Mutating an antibody against a Moraxella lacunata OST-type domain

The target is an HTH OST-type domain-containing protein from Moraxella lacunata, possibly one domain of a longer chain. The site spans a helix rich in charged residues, the loop after it and neighbouring parts of the fold.

Target sequence: MERDLRKKPSFAKVLKIVHDVIIDYRGLNEWTSINLLAIEIAKRNPDLNPRIFGYQNIQEIIKAIDSKYFELDTDKTQIKLLSIKEK

Starting antibody Fv: VH: EVQLVESGGSVVQPGRALRLSCAASGITLSSGRTYWVRQAPGKGLEWLGYIGASDNNKYYADSVKGRFTISRDNSKNTLYLQMNSLRIEDTAVYYCAKGVYPTGSPVTYLVVWGQGTTVTVSS VL: QSVLTQPRSVSGSPGQSVTISCTGTSSDVEDDDDVSWYQQHPGKAPKFMIYDDSKRASGVPDRFSGSKSGNTASLIISGLQAEDEADYYCSSWNYGIREVFGGGTQLTVL

Predicted structure:
Amino acid sequence: MERDLRKKPSFAKVLKIVHDVIIDYRGLNEWTSINLLAIEIAKRNPDLNPRIFGYQNIQEIIKAIDSKYFELDTDKTQIKLLSIKEK
Amino acid sequence: EVQLVESGGSVVQPGRALRLSCAASGITLSSGRTYWVRQAPGKGLEWLGYIGASDNNKYYADSVKGRFTISRDNSKNTLYLQMNSLRIEDTAVYYCAKGVYPTGSPVTYLVVWGQGTTVTVSS
Amino acid sequence: QSVLTQPRSVSGSPGQSVTISCTGTSSDVEDDDDVSWYQQHPGKAPKFMIYDDSKRASGVPDRFSGSKSGNTASLIISGLQAEDEADYYCSSWNYGIREVFGGGTQLTVL
Repeated sequence: MERDLRKKPSFAKVLKIVHDVIIDYRGLNEWTSINLLAIEIAKRNPDLNPRIFGYQNIQEIIKAIDSKYFELDTDKTQIKLLSIKEK
Repeated sequence: EVQLVESGGSVVQPGRALRLSCAASGITLSSGRTYWVRQAPGKGLEWLGYIGASDNNKYYADSVKGRFTISRDNSKNTLYLQMNSLRIEDTAVYYCAKGVYPTGSPVTYLVVWGQGTTVTVSS
Repeated sequence: QSVLTQPRSVSGSPGQSVTISCTGTSSDVEDDDDVSWYQQHPGKAPKFMIYDDSKRASGVPDRFSGSKSGNTASLIISGLQAEDEADYYCSSWNYGIREVFGGGTQLTVL
């Protein structure tokens, strides 16, 4: 059975949360530790529940990001926010 | 009381430069993103760019990239917009706005706005 | 590219309800636009009214409400009053980097 959409937060909103934290405190185009980022996200978002998305913790949500705006390093310990390019 | 006050708007000729200021009280600008937004006469709101908590995190709309520079003086809690090579289409009211987390939001929105300062570019 | 389309104008009489639409064109499923709404009276700064699609900012009367379905957000003003005559802008974030404003809707109270 598909989950009730009213109870399923958008994954895009999670990406916006990650973006906001990186921009405000870590800087653009800079590798940021996923563990440190997750700590800051948890502090700002005490009601964020990773298990709603099927993950055990915030770190696993970040490691699962597949977006043109983010780049993960090969061992998935760091993440970088990329500049938006317009065509 | 949180307040943003823009200043420095004037009438200038095309090709000239102008610097706008946005003085903040009751909120620390270096705590997050602060934006410039403009509104041409009879037109809608146009986002121009922002400066983040780090001075290195700056973004500009394509319409002003290369001509406008956003900066901040943390000791004066003041945001600046340096406008170079001004054009007639830059005529507008210029607002600063502070990104703030409203109640129950995990993301920022443009919650606090200044009153605006008017720039007229006319030959 | 995201474009937020609003009607140029809407009108209503005191006590009626009006709806202002804001339609996006993005097809990126991972780009969930959290819509906010701003009210602007002539000669004044924009006022932050609605965020996260439907939440009212502090001090905003409960006759203002917001909703979103699919690519369309709606600002609903019930019990319309003369002071509601203003321009209304929807806005959304593209991953928090670029603020996108709709073209604005002029509300006239007749």

The prefixes H: and L: mark the antibody's heavy and light chains, and unprefixed residues are the target's. Numbering is sequential along each chain. All structures and binding outcomes here are computer predictions, not measurements. Each design is made from, and compared with, the best so far, called the parent.

Is it true that H:P106H/L:S27A/L:G96T is predicted to bind more poorly than the starting antibody? No, predicted binding improves, and this becomes the parent. The start has no reliable pose, whereas now H:His106 in CDR-H3 rests against Lys13 and Ile17. L:Thr96 in CDR-L3 only grazes Ile84, and L:Ala27 in CDR-L1 makes no lasting contact. Histidine's added surface may help, but the mutations are not tested separately.

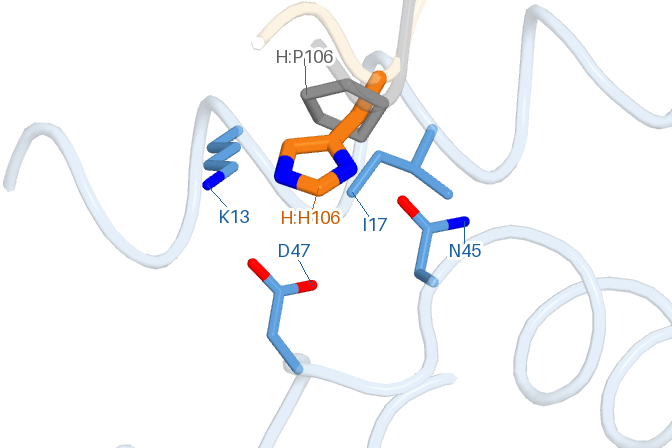
H:P106H near Lys13, Ile17, Asn45 and Asp47, with the old side chain gray, the new one orange and target residues blue. Dashes in these pictures mark polar contacts in a single prediction; some don't hold up in repeat predictions, and the text doesn't count them.

Does H:Y101D/L:R98F reduce the modelled hold on the target? Yes, greatly, and no dependable pose remains. In the parent, H:Tyr101 in CDR-H3 lies against Arg44 and hydrogen bonds to it and Asp20, while L:Arg98 in CDR-L3 has no stable contact. A short aspartate may lose that packing and repel Asp20.

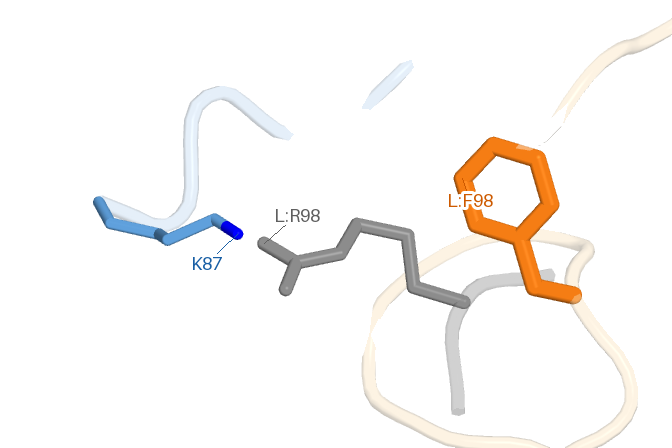
L:R98F near Lys87, overlaid on the parent's pose.

Is L:T96I a worse predicted binder than the parent? No, it comes out about the same, and the parent stays. Isoleucine packs against Ile84, which threonine only brushes, and CDR-H1 and CDR-H2 add contacts at Ile23 and Asp24. Extra contacts need not bring a predicted gain.

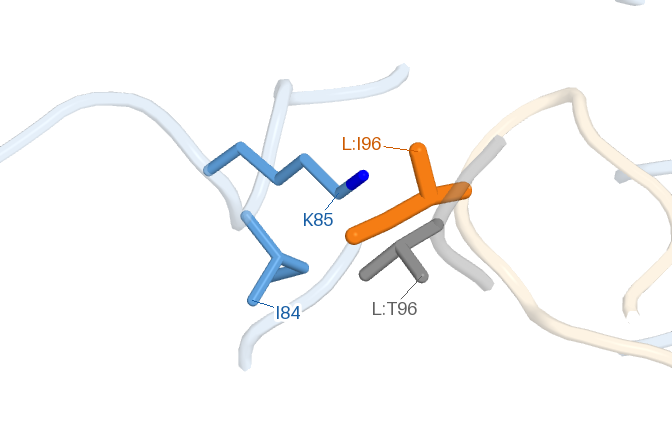
L:T96I beside Ile84 and Lys85.

Does H:N57L/H:Y59V/H:V107E gain or lose predicted affinity? It loses heavily, and its placement becomes uncertain. In the parent's CDR-H2, H:Asn57 hydrogen bonds to the backbone of Ile23, Asp24 and Tyr25, and H:Tyr59 leans on Leu28. H:Val107 in CDR-H3 sits against Lys16 and Asp20. Glutamate there may repel Asp20, and valine at H:59 may fall short of Leu28.

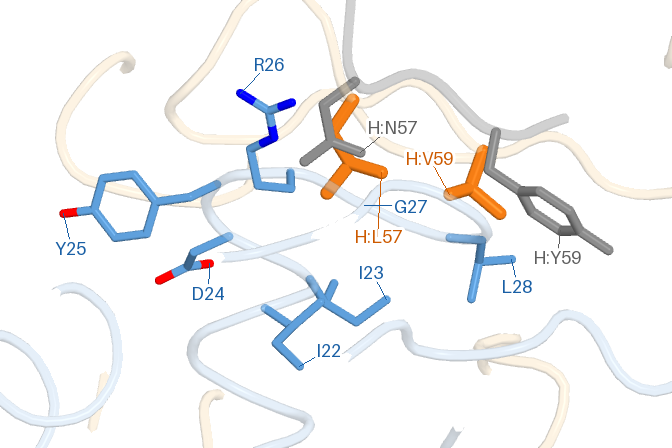
H:N57L/H:Y59V along Ile22 to Leu28, overlaid on the parent's pose.

Would you expect H:G32S/H:N57I to bind more poorly than the parent? It is predicted to bind far more strongly, and becomes the new parent. H:Ile57 trades asparagine's hydrogen bonds for packing against Asp24, Tyr25 and Arg26. H:Ser32 in CDR-H1 only skims Asp24 and Arg44, but the neighbouring H:Ser31 backbone gains a hydrogen bond to Arg44, and H:Arg33 settles against Asp24. A branched nonpolar side chain may suit the target's loop, though either mutation could drive the gain.

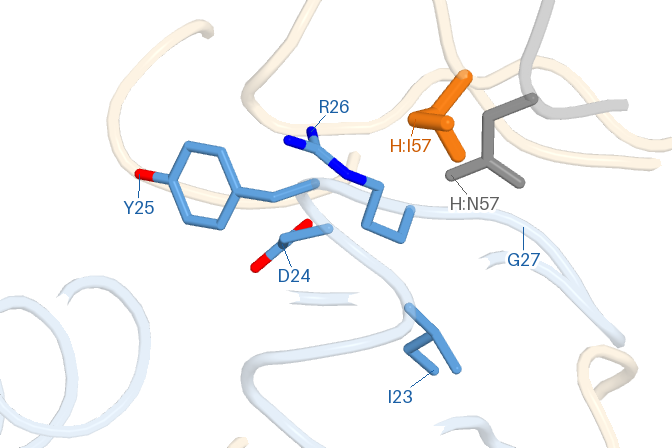
H:N57I beside Ile23 to Gly27.

Does H:R33K/H:I57H loosen the computed grip? Yes, sharply, leaving no convincing pose. The parent's H:Arg33 forms salt bridges with Asp20 and Asp24, hydrogen bonds to the Asp20 backbone and packs against Ile23. Lysine keeps the charge but lacks the broad guanidinium group that probably lets arginine span these partners. Histidine may also fit the Asp24 to Arg26 stretch less well than isoleucine.

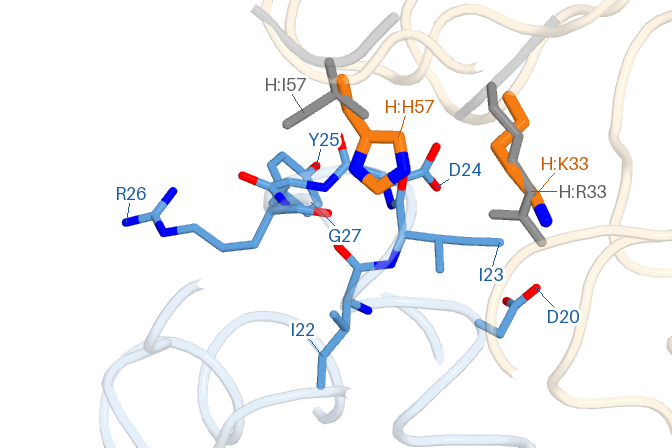
H:R33K/H:I57H near Asp20 and Ile22 to Gly27, overlaid on the parent's pose.

Is predicted binding worse after H:S32R/H:Y59R/L:T96D? No, it is about level, and the parent is kept. H:Arg32 gains packing against Arg44 but brings like charges together. H:Arg59 still reaches Leu28, without tyrosine's hydrogen bond to its backbone or contact with Gly27. L:Asp96 lacks the backbone hydrogen bond that threonine makes to His19 in this parent. These positions seem tolerant, unless gains and losses cancel.

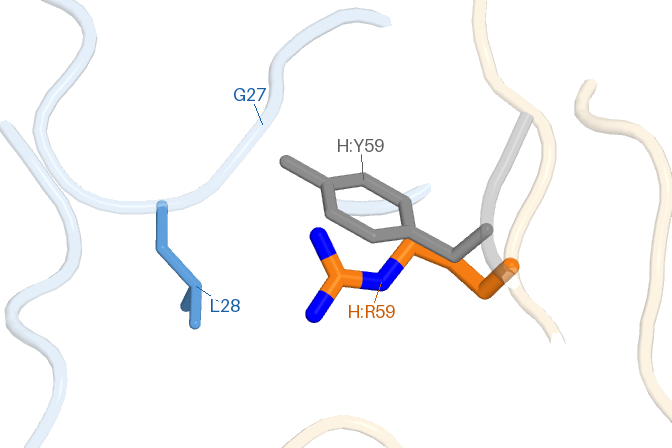
H:Y59R beside Gly27 and Leu28.

Does computed affinity rise or fall with L:E30L/L:D32S/L:D34E? It falls steeply, and the pose is no longer reliable. In the parent's CDR-L1, L:Glu30 lightly touches Lys68 and Tyr69, L:Asp32 meets Ala12 and Lys16, and L:Asp34 forms a salt bridge with Lys16. Less negative charge may suit this lysine-rich patch poorly, or the longer glutamate may not fit.

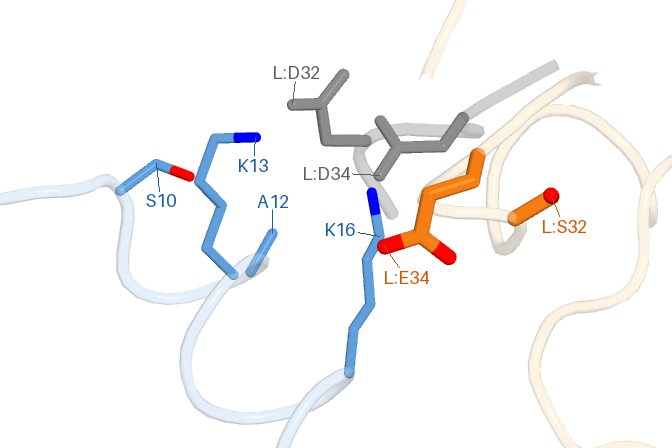
L:D32S/L:D34E near Ser10, Ala12, Lys13 and Lys16, overlaid on the parent's pose.

Is it true that H:I57N/H:T108R/L:T96G weakens predicted binding? Yes, by a wide margin, with no trustworthy pose. Two mutations restore starting residues, removing the isoleucine that lies along Asp24 to Arg26 and the threonine at His19. The other replaces H:Thr108 in CDR-H3, which hydrogen bonds to Asp20 through both backbone and side chain. Arginine complements that charge but may be too large for the space.

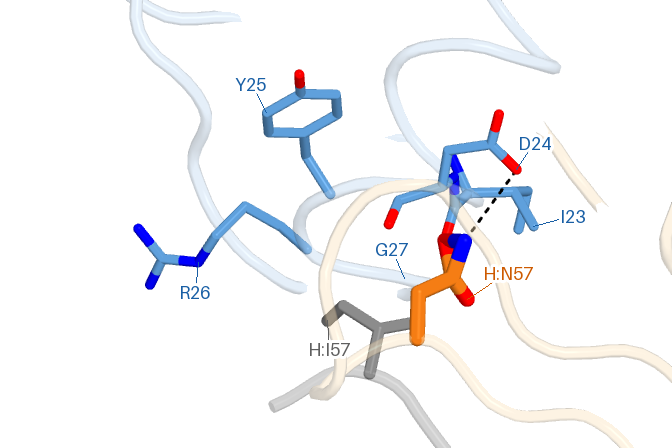
H:I57N beside Ile23 to Gly27.

Does H:G99A reduce the predicted hold? No, the modelled hold becomes firmer, and this design takes over as parent. Neither residue at this CDR-H3 position makes steady contact with the target, and H:Tyr101 even loses its hydrogen bond to Asp20. The contacts do not explain the gain, though alanine may stiffen the loop in a useful shape.

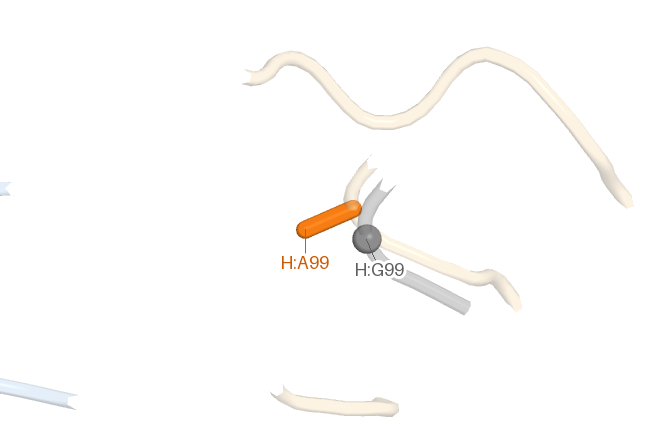
H:G99A, with no target residue close enough to draw.

Is H:S54T/H:Y101M/L:R98K a worse binder in the prediction? No, it is predicted to bind better, and is carried forward as the parent. H:Thr54 in CDR-H2 keeps serine's contact with Tyr25 but drops a backbone hydrogen bond to Asp24. H:Met101 lies against Arg44 as tyrosine does, so a ring appears unnecessary. L:Lys98 makes no lasting contact, where arginine grazes Glu86. The benefit may be indirect, since new hydrogen bonds join the H:His106 backbone to Asn45 and L:Trp93 to His19.

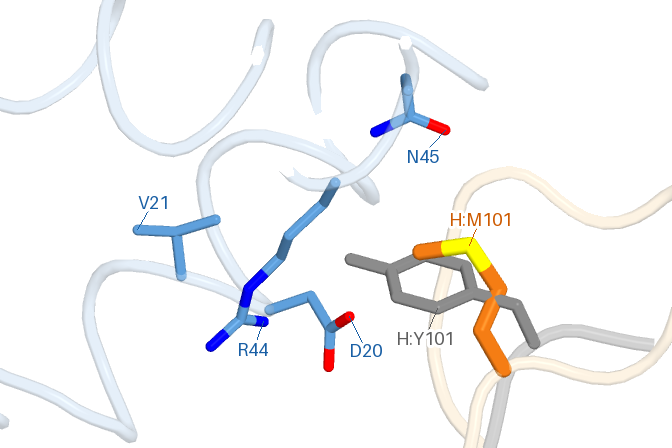
H:Y101M near Asp20, Val21, Arg44 and Asn45.

Does H:I57M/L:D32S gain or lose modelled affinity? It loses, so the parent stands. Methionine meets Tyr25 and Arg26 just as isoleucine does, while L:Ser32 exchanges packing on Ala12 for a backbone hydrogen bond to Lys16. Elsewhere, H:Arg33 loses its packing against Asp24, L:Ile97 leaves Ile23, and the H:His106 backbone releases Asn45. These losses may outweigh a new salt bridge between L:Asp34 and Lys13.

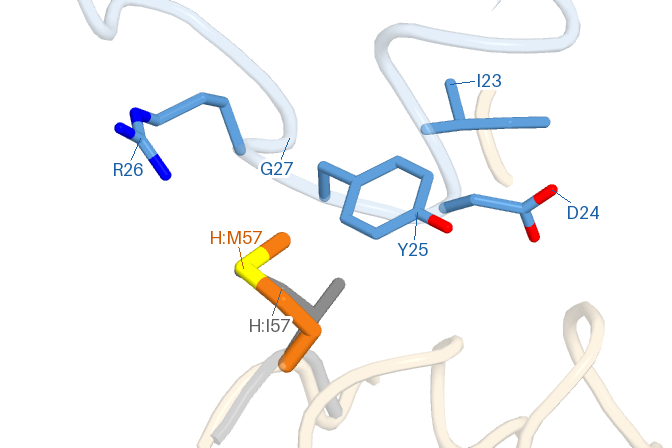
H:I57M beside Ile23 to Gly27.

Would H:Y50W be expected to bind more poorly than the parent? Yes, predicted binding is weaker, and the mutation is dropped. H:Tyr50 in CDR-H2 both packs against Ile23 and hydrogen bonds to its backbone. Tryptophan keeps only the packing, and L:Ile97 also loses touch with Ile23. This lone mutation suggests that tyrosine's hydroxyl, its smaller ring or both matter here.

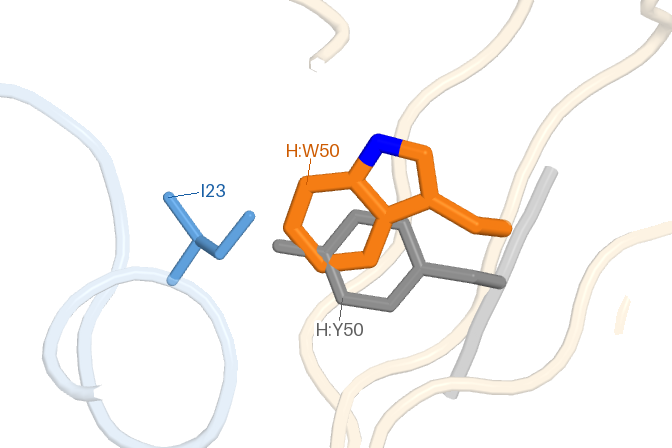
H:Y50W beside Ile23.

Does H:A53G/H:M101F weaken the modelled hold? Yes, considerably. Glycine in CDR-H2 retains the backbone hydrogen bond to Asp24 but lacks the methyl group that H:Ala53 tucks against Asp24 and Tyr25. Phenylalanine still meets Arg44, while backbone hydrogen bonds to Asn45 and His19 vanish elsewhere. Since earlier parents accommodate tyrosine at H:101, the missing methyl is the likelier cause, though it is not isolated.

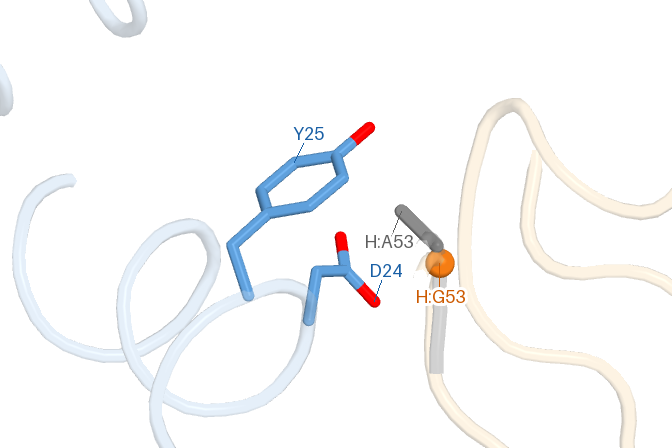
H:A53G beside Asp24 and Tyr25.

Is the antibody a worse predicted binder after L:D32L/L:D34S? No, it fares about the same, and the parent remains. L:Leu32 loses contact with Ala12. L:Ser34 gives up the Lys16 salt bridge but still packs there and hydrogen bonds to Lys13, while CDR-H3 gains packing on Lys13 and Asn45. These two acids therefore look replaceable, so their charge alone is unlikely to explain the earlier CDR-L1 result.

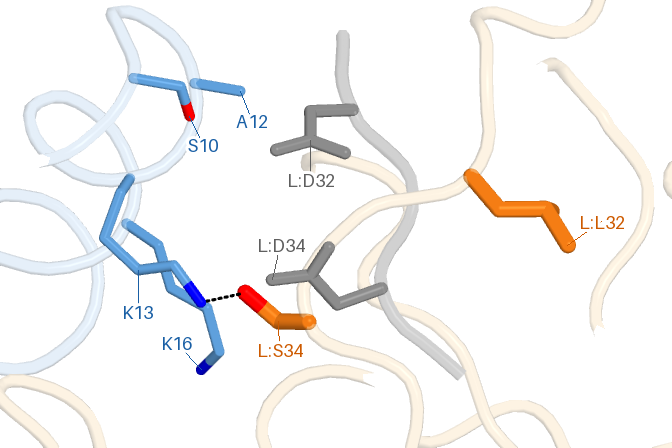
L:D32L/L:D34S near Ser10, Ala12, Lys13 and Lys16.

Does H:H106K/L:K55R/L:Y95S raise or lower predicted affinity? It lowers it greatly. H:Lys106 still touches Ile17 and Asn45 but loses histidine's hydrogen bonds to Asn45. L:Arg55 in CDR-L2 has no steady contact, where lysine sits near the like charge of Lys13. In CDR-L3, L:Tyr95 nestles among Leu15, Lys16, His19, Tyr69 and Phe70, and serine contacts none of them. Emptying that largely nonpolar patch probably contributes much of the loss.

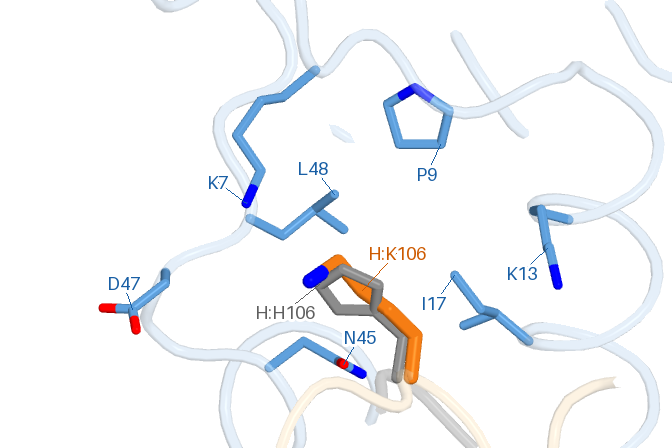
H:H106K with Lys13, Ile17, Asn45, Asp47 and nearby target residues.

Is it true that H:S32Y/H:R33G/L:N94R binds more poorly in the prediction? Yes, it is predicted to be far weaker and is set aside. H:Tyr32 gains packing against Arg44, and L:Arg94 in CDR-L3 loses asparagine's faint contact with His19. H:Gly33 keeps a backbone hydrogen bond to Asp24 but forfeits arginine's salt bridges to Asp20 and Asp24 and its packing on Ile23. That is the likeliest cause, as both designs replacing this arginine suffer large predicted losses.

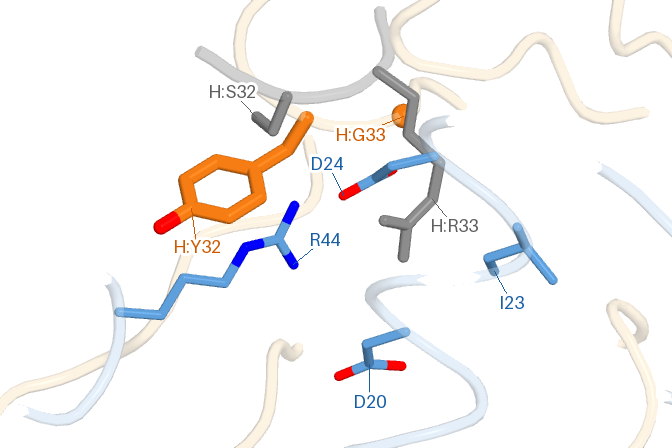
H:S32Y/H:R33G near Asp20, Ile23, Asp24 and Arg44.

The best design overall is the one that adds H:S54T/H:Y101M/L:R98K, also carrying H:G32S/H:N57I/H:G99A/H:P106H/L:S27A/L:G96T. It has a confidently modelled interface and is predicted to bind far better than the start.

Its sequence: VH: EVQLVESGGSVVQPGRALRLSCAASGITLSSSRTYWVRQAPGKGLEWLGYIGATDNIKYYADSVKGRFTISRDNSKNTLYLQMNSLRIEDTAVYYCAKAVMPTGSHVTYLVVWGQGTTVTVSS VL: QSVLTQPRSVSGSPGQSVTISCTGTSADVEDDDDVSWYQQHPGKAPKFMIYDDSKRASGVPDRFSGSKSGNTASLIISGLQAEDEADYYCSSWNYTIKEVFGGGTQLTVL

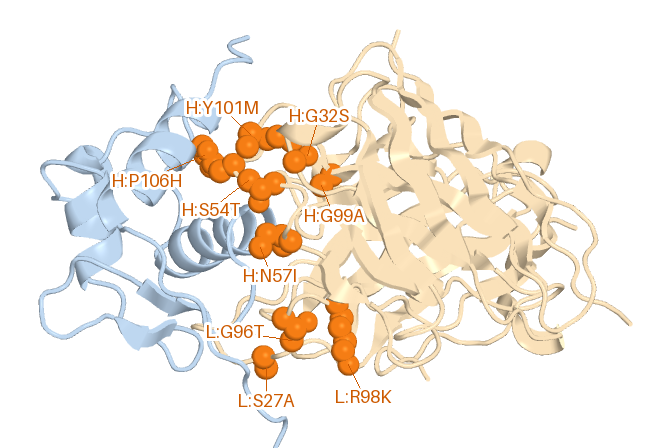
The final complex, with the target pale blue, the antibody pale orange and side chains that differ from the start as orange spheres.

The predictions favor a binder built around Asp20, Ile23 and Asp24, with arginine at H:33 bridging the acids, tyrosine at H:50 bonding to the Ile23 backbone, and valine at H:107 and threonine at H:108 against Asp20. Along Tyr25 to Leu28 they favor close packing from alanine at H:53, isoleucine at H:57 and a long side chain at H:59. Methionine at H:101 suits Arg44, histidine at H:106 suits Ile17 and Asn45, and alanine beats glycine at H:99 without steady target contact. In the light chain, they favor aromatic rings at L:93 and L:95 around Lys16 and His19.

Positions H:32, L:32, L:34 and L:96 appear more forgiving. The predictions argue against tryptophan at H:50 and, less certainly because those mutations come in groups, against replacing H:Arg33, placing acids beside Asp20, crowding H:108, or shrinking H:Ala53 or L:Tyr95.